The target is GrlR from Halomonas, a negative regulator of type III secretion. Its binding site lies mostly on β-strands and neighboring loops, which a 66-residue minibinder faces with two helices. All structures and binding effects here are computed predictions, with no experimental measurement behind them.

Target sequence: MDNGLYAVHFRAAGDEGTGVVAISDGSVNGGDRSHYYQGKLEQNGQETRATLAVSQYNPAYDSIFGSAGNFEVEVSGPSSEKGFELTGSIKGNPSQKVNISGHYLKPLV

Starting binder: SFFENSMDILQNAVEYGSITVLERALDSAEILLESVKGNPEMAKRVTEMMQKLIKRIKELEKEQNQ

Computed backbone of the complex, before any changes:
């Protein structure tokens, strides 16, 4: 996975949202209009696994994950040097499925 | 676009993925299909991709059972 800025698309429970993350050497940091995310990404061959901690900073917008406050997501799936398609769930709530799609935008400065 | 980038990742999984990668790709495609149900052209493309993923999984499973 190339270091860079990535556009991301989150899907859960019939809702969706978009954001931007910076990925640098397995560290993931980013946000959207209501939440920020920090986590780690591990790539093993063509499989990527990621854990993201999600925190609300702007309560004007509801979370698509059906939960206010802080939580973690655990996701995995196929990836390339410039993109990924991950599925998983909210940690501790395996019935709450999530999908995260991402694609490369620009190098980091 | 998100859709085209997602389709590219899924196609790459068809070509180079292990069974584990292909199974995760199929999970993603199922979720993607739900999100594009309102667009028949996109839904058809995702359905065709899912068929490729399933076929590839079956081929690799056959090789494992030899």

Each mutant is built on, and compared with, the running best, initially the starting binder. All swaps are in the binder.

## Mutant 1

Problem: What does I9Y+I31H do?

Solution: It is computed to be strongly unfavorable, and the binder cannot be placed reliably. I9 in helix 1 rests against target P78, G83, F84 and E85, and I31 in helix 2 against target R11, T87 and N99. More polar rings may fit these spots poorly, but either swap could be responsible.

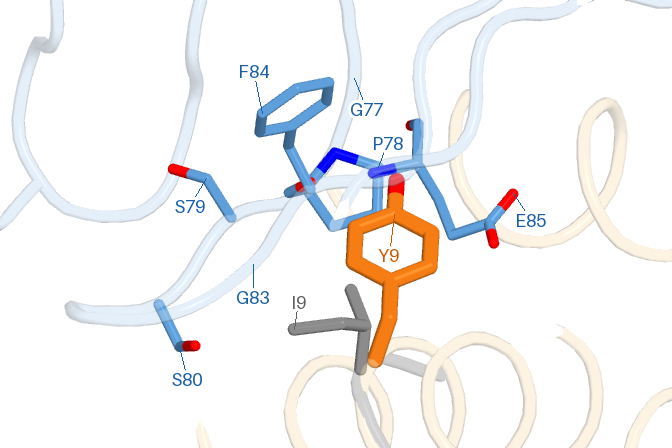
I9Y, overlaid on the earlier pose near target P78 and F84, with the old side chain gray, the new one orange and target residues blue. In every panel, a dashed line is a polar contact in that particular model; the text counts only contacts that most of the models share.

## Mutant 2

Problem: How does I9V+T20E fare?

Solution: The pair is computed to be favorable and becomes the running best. The smaller V9 keeps isoleucine's contacts. In helix 2, T20 only grazed target E47, whereas E20 forms a salt bridge with target R49. That attraction may outweigh repulsion from nearby E47, though neither swap is tested alone.

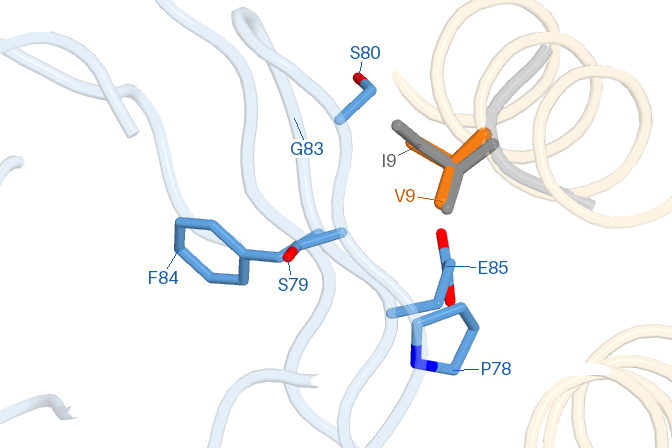
I9V beside target P78, G83, F84 and E85.

## Mutant 3

Problem: What follows from N5H+R24H?

Solution: The computed effect is unfavorable. H5 in helix 1 still touches target H103 but loses asparagine's hydrogen bond to it. In helix 2, the shorter H24 trades arginine's hydrogen bonds with target S76 and T87 for bonding to E47, plausibly a poor exchange.

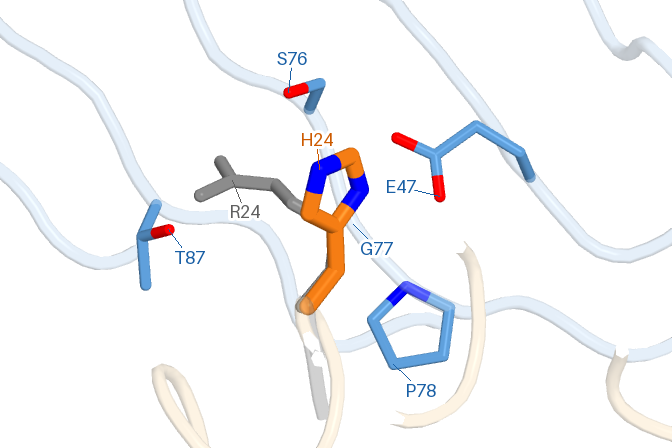
R24H among target E47, S76, G77 and T87.

## Mutant 4

Problem: What happens with F2I+A25R?

Solution: This is computed to be very unfavorable, leaving no dependable binding arrangement. F2 in helix 1 covers target A7, V8, H9, T18 and H103, while A25 in helix 2 meets target P78. Isoleucine lacks the broad ring, and arginine may crowd the proline.

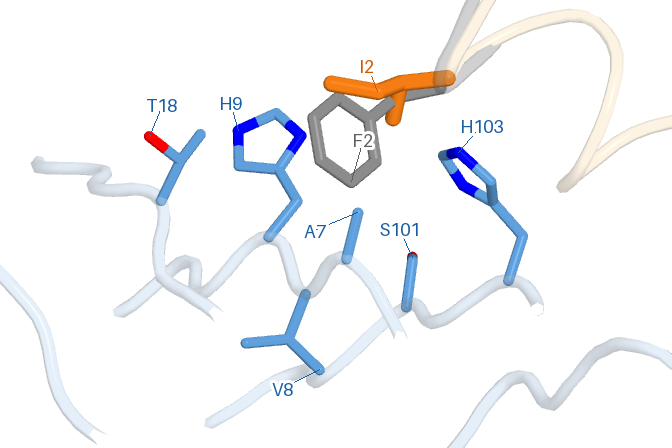
F2I, superimposed on the earlier pose, near target A7, H9 and H103.

## Mutant 5

Problem: How does F2H+A13V compare?

Solution: It is computed to be highly unfavorable, with the binder's position uncertain. Histidine keeps a ring at position 2, but a smaller, more polar one. Valine adds bulk in helix 1 where A13 just brushes target P78. Either could disturb the fit.

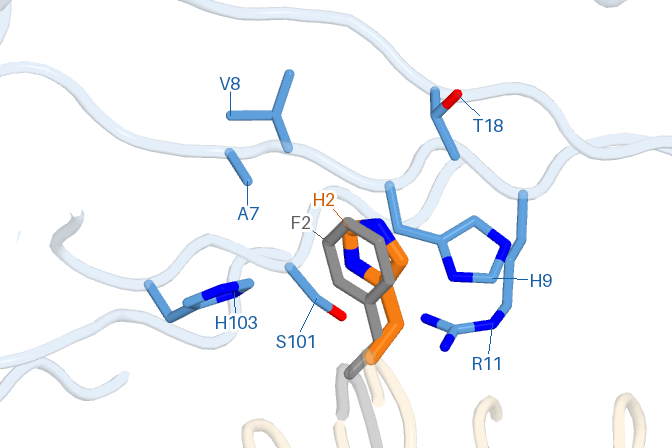
F2H beside target V8, H9, T18 and H103.

## Mutant 6

Problem: What is the effect of S6L+S28V?

Solution: The result is computed to be strongly unfavorable, and no convincing complex emerges. S6 in helix 1 hydrogen-bonds to target E85, and S28 in helix 2 to that residue's backbone. Nonpolar replacements cannot make these bonds and may bury polar atoms without partners.

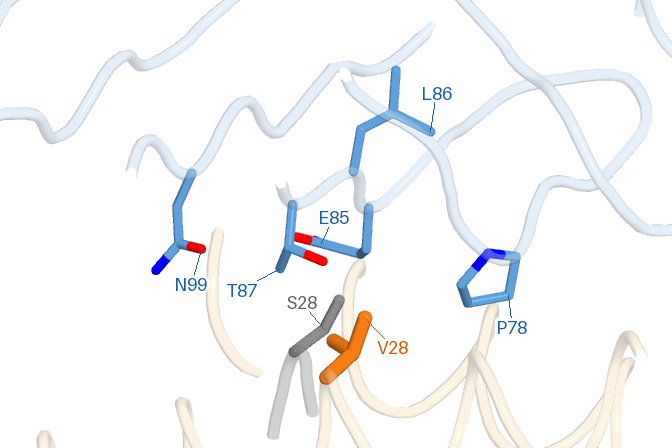
S28V near target E85, T87 and N99.

## Mutant 7

Problem: Where does G17D+A25L lead?

Solution: The computed outcome is very unfavorable, without a trustworthy pose. G17, in the loop between the helices, hydrogen-bonds through its backbone to target Q46. Aspartate may restrict that turn, or leucine may be too large against target P78.

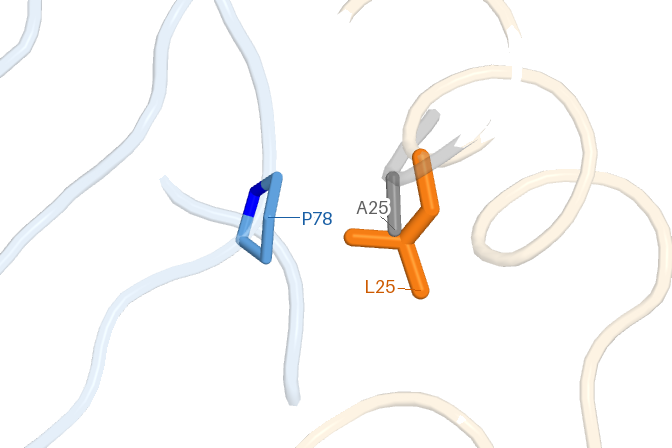
A25L next to target P78.

## Mutant 8

Problem: What does L10Y+R24Q change?

Solution: It is computed to be favorable and replaces the running best. L10 in helix 1 had no consistent target contact, but Y10 lies against target E85. Q24 gives up arginine's bonds to target T87, yet hydrogen-bonds to both E47 and S76, as suits an amide that can donate and accept. Binder S28 also shifts its bond from the E85 backbone to the side chain. Either swap may contribute.

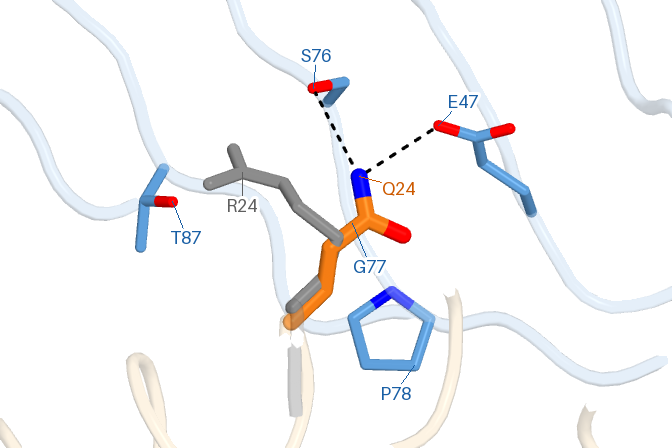
R24Q with target E47, S76, G77 and T87.

## Mutant 9

Problem: How does N5F+Q24Y perform?

Solution: This mutant is computed to be highly unfavorable, and its placement is unresolved. Large rings replace the amides facing target H103 and target E47 and S76, possibly causing crowding and breaking hydrogen bonds.

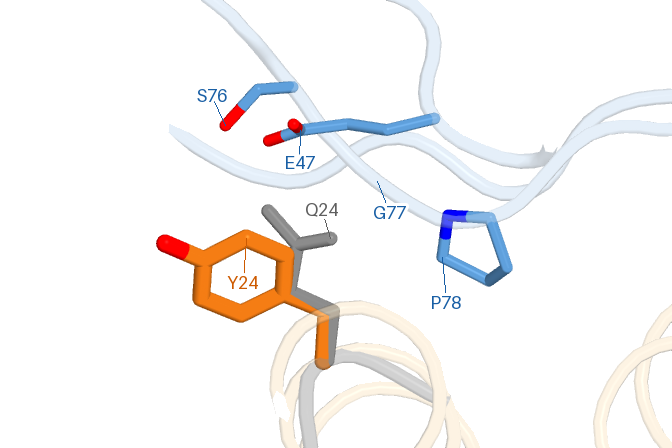
Q24Y, set onto the earlier pose, near target E47 and S76.

## Mutant 10

Problem: What comes of Y10H+Q24N?

Solution: The pair is computed to be strongly unfavorable. H10 still touches target E85. N24, a methylene shorter than glutamine, bonds to target E47 but no longer to S76, and binder S28 loses its bond to E85. Reach may matter at position 24, although Y10H could share the blame.

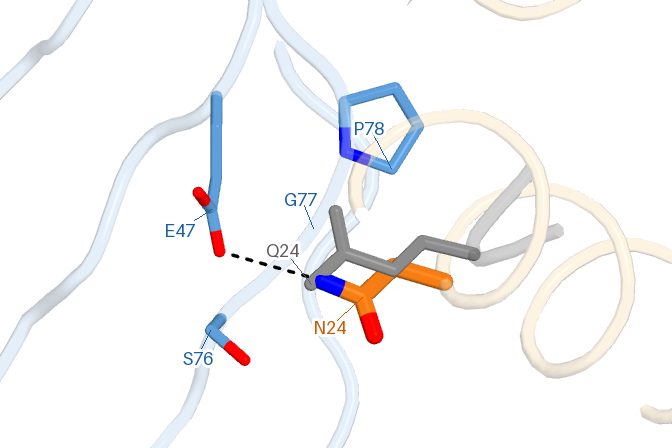
Q24N beside target E47, S76 and G77.

## Mutant 11

Problem: What does G17T+A25I do?

Solution: It is computed to be very unfavorable, with no reliable docking. G17 now only skims target Q46, but branched threonine could strain the loop. Isoleucine, like arginine and leucine before it, may overfill the space by target P78, though each came with another swap.

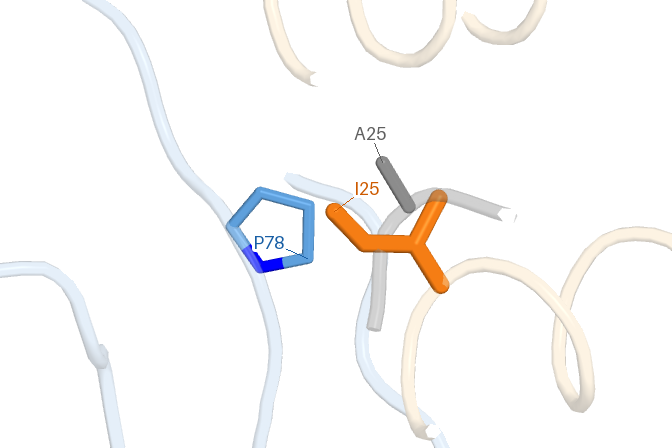
A25I facing target P78.

## Mutant 12

Problem: How does V9R+S28K turn out?

Solution: The computed effect is highly unfavorable, and the binding mode is unclear. Positive charges might seem to suit target E85, which both original residues contact. However, these long side chains probably need more room than valine and serine occupy.

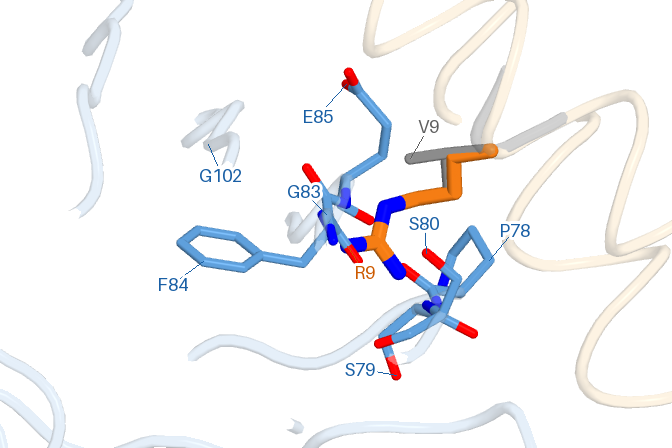
V9R, overlaid on the earlier pose, near target P78, F84 and E85.

## Mutant 13

Problem: What results from M7L+I31W?

Solution: This is computed to be favorable and is carried forward as the running best. Position 7 in helix 1 has no lasting target contact before or after. I31 had come to touch only target N99, whereas W31 spreads across R11, A12, K97, V98 and N99. Binder Y10 gains a hydrogen bond to target E85, and binder S28 to N99. Tryptophan's broad surface is the likelier cause, but a contribution from M7L cannot be excluded.

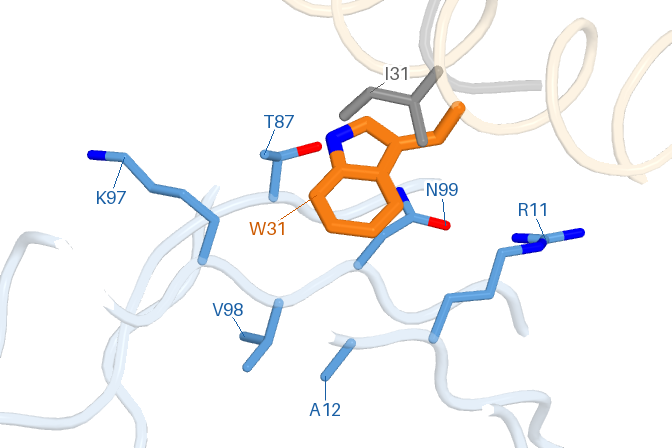
I31W among target R11, A12, K97, V98 and N99.

## Mutant 14

Problem: How does Y10R+Q24L fare?

Solution: It is computed to be strongly unfavorable. R10 forms a salt bridge with target E85, while L24 still touches target E47 and G77 but cannot hydrogen-bond. Binder E20 loses its bridge to target R49, and binder S28 its bonds to E85 and N99. The new charge pair apparently cannot repay these losses.

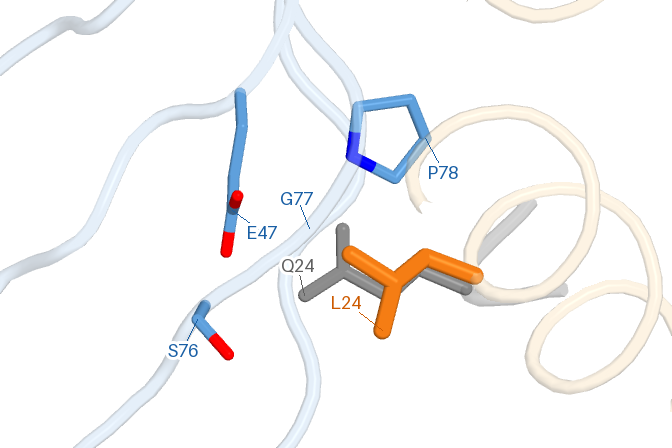
Q24L near target E47, S76 and G77.

## Mutant 15

Problem: What is the effect of N5T+S6R?

Solution: The computed result is very unfavorable. T5 keeps contact with target H103. R6 replaces serine's hydrogen bond to target E85 with a salt bridge and bonds to S101, but approaches the like-charged R11. Binder F2 also loses touch with target A7, V8 and T18. Repulsion and a displaced ring may explain the decline.

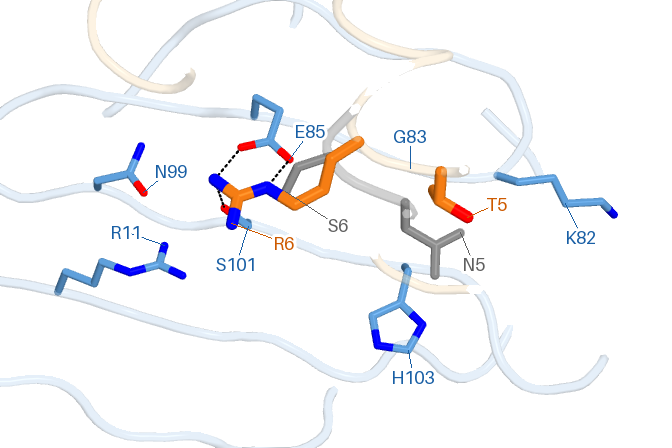
N5T+S6R with target R11, E85, S101 and H103.

## Mutant 16

Problem: What happens with F2T+S28L?

Solution: The pair is computed to be highly unfavorable, and no credible pose is found. Threonine probably covers little of phenylalanine's patch around target H9, and leucine cannot reproduce serine's hydrogen bonds to target E85 and N99.

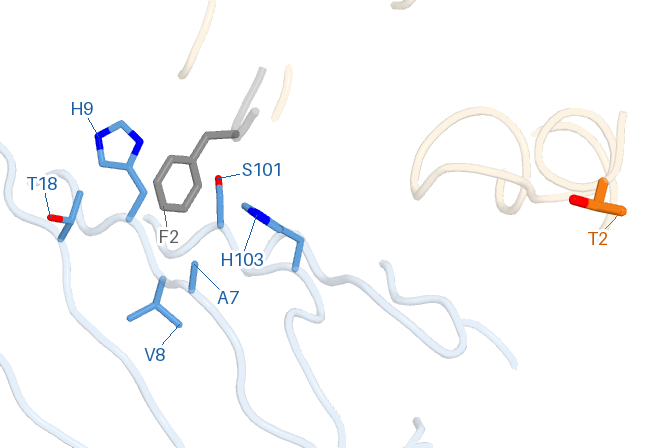
F2T, superimposed on the earlier pose, near target H9, T18 and H103.

## Mutant 17

Problem: How does V9N+E20W compare?

Solution: It is computed to be unfavorable. N9 hydrogen-bonds to target E85 and the backbones of F84 and G102, but loses valine's contact with P78. W20 lies against target E47, S76 and G77, giving up the R49 salt bridge. The new contacts seem worth less than the old.

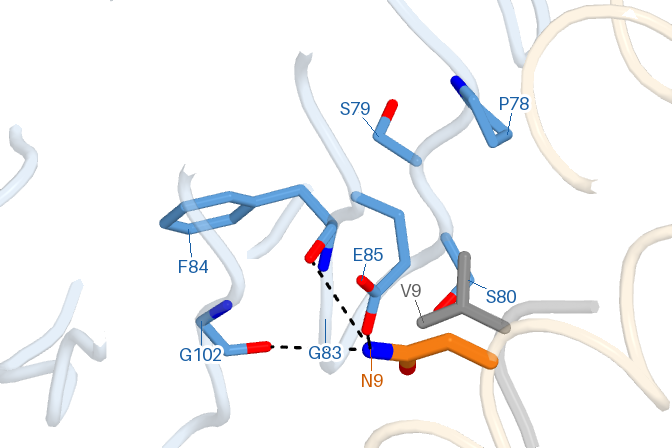
V9N near target P78, F84, E85 and G102.

## The overall best

Mutant 13 is the best design, carrying M7L+I9V+L10Y+T20E+R24Q+I31W. It is computed to be much more favorable than the start, and its interface is predicted with confidence.

Final binder: SFFENSLDVYQNAVEYGSIEVLEQALDSAEWLLESVKGNPEMAKRVTEMMQKLIKRIKELEKEQNQ

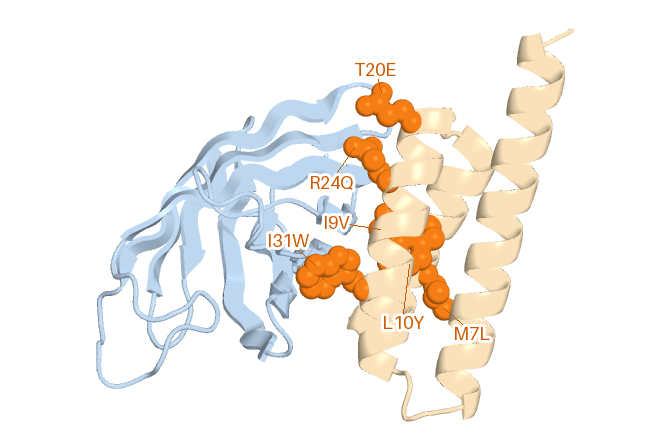
The final complex, with the target pale blue, the binder pale orange and side chains that differ from the start as orange spheres.

## What this target wants

Because swaps came in pairs, preferences at single positions are inferences.

The predictions favor nonpolar contacts of matched size: phenylalanine at binder position 2 over the target's H9 patch, compact valine at 9 and alanine at 25 against target P78, and tryptophan at 31 across target R11 and N99.

They also favor well-placed polar groups: binder S6, Y10 and S28 hydrogen-bonding to target E85, Q24 reaching both target E47 and S76, and E20 pairing with target R49. Binder N5 and G17 are retained as well.

The predictions argue against replacing F2, enlarging positions 9, 25 or 28, and losing the S76 hydrogen bond at 24. They also discourage surrounding target E85 with arginine or lysine, since even mutants that gain a salt bridge there are computed to be unfavorable.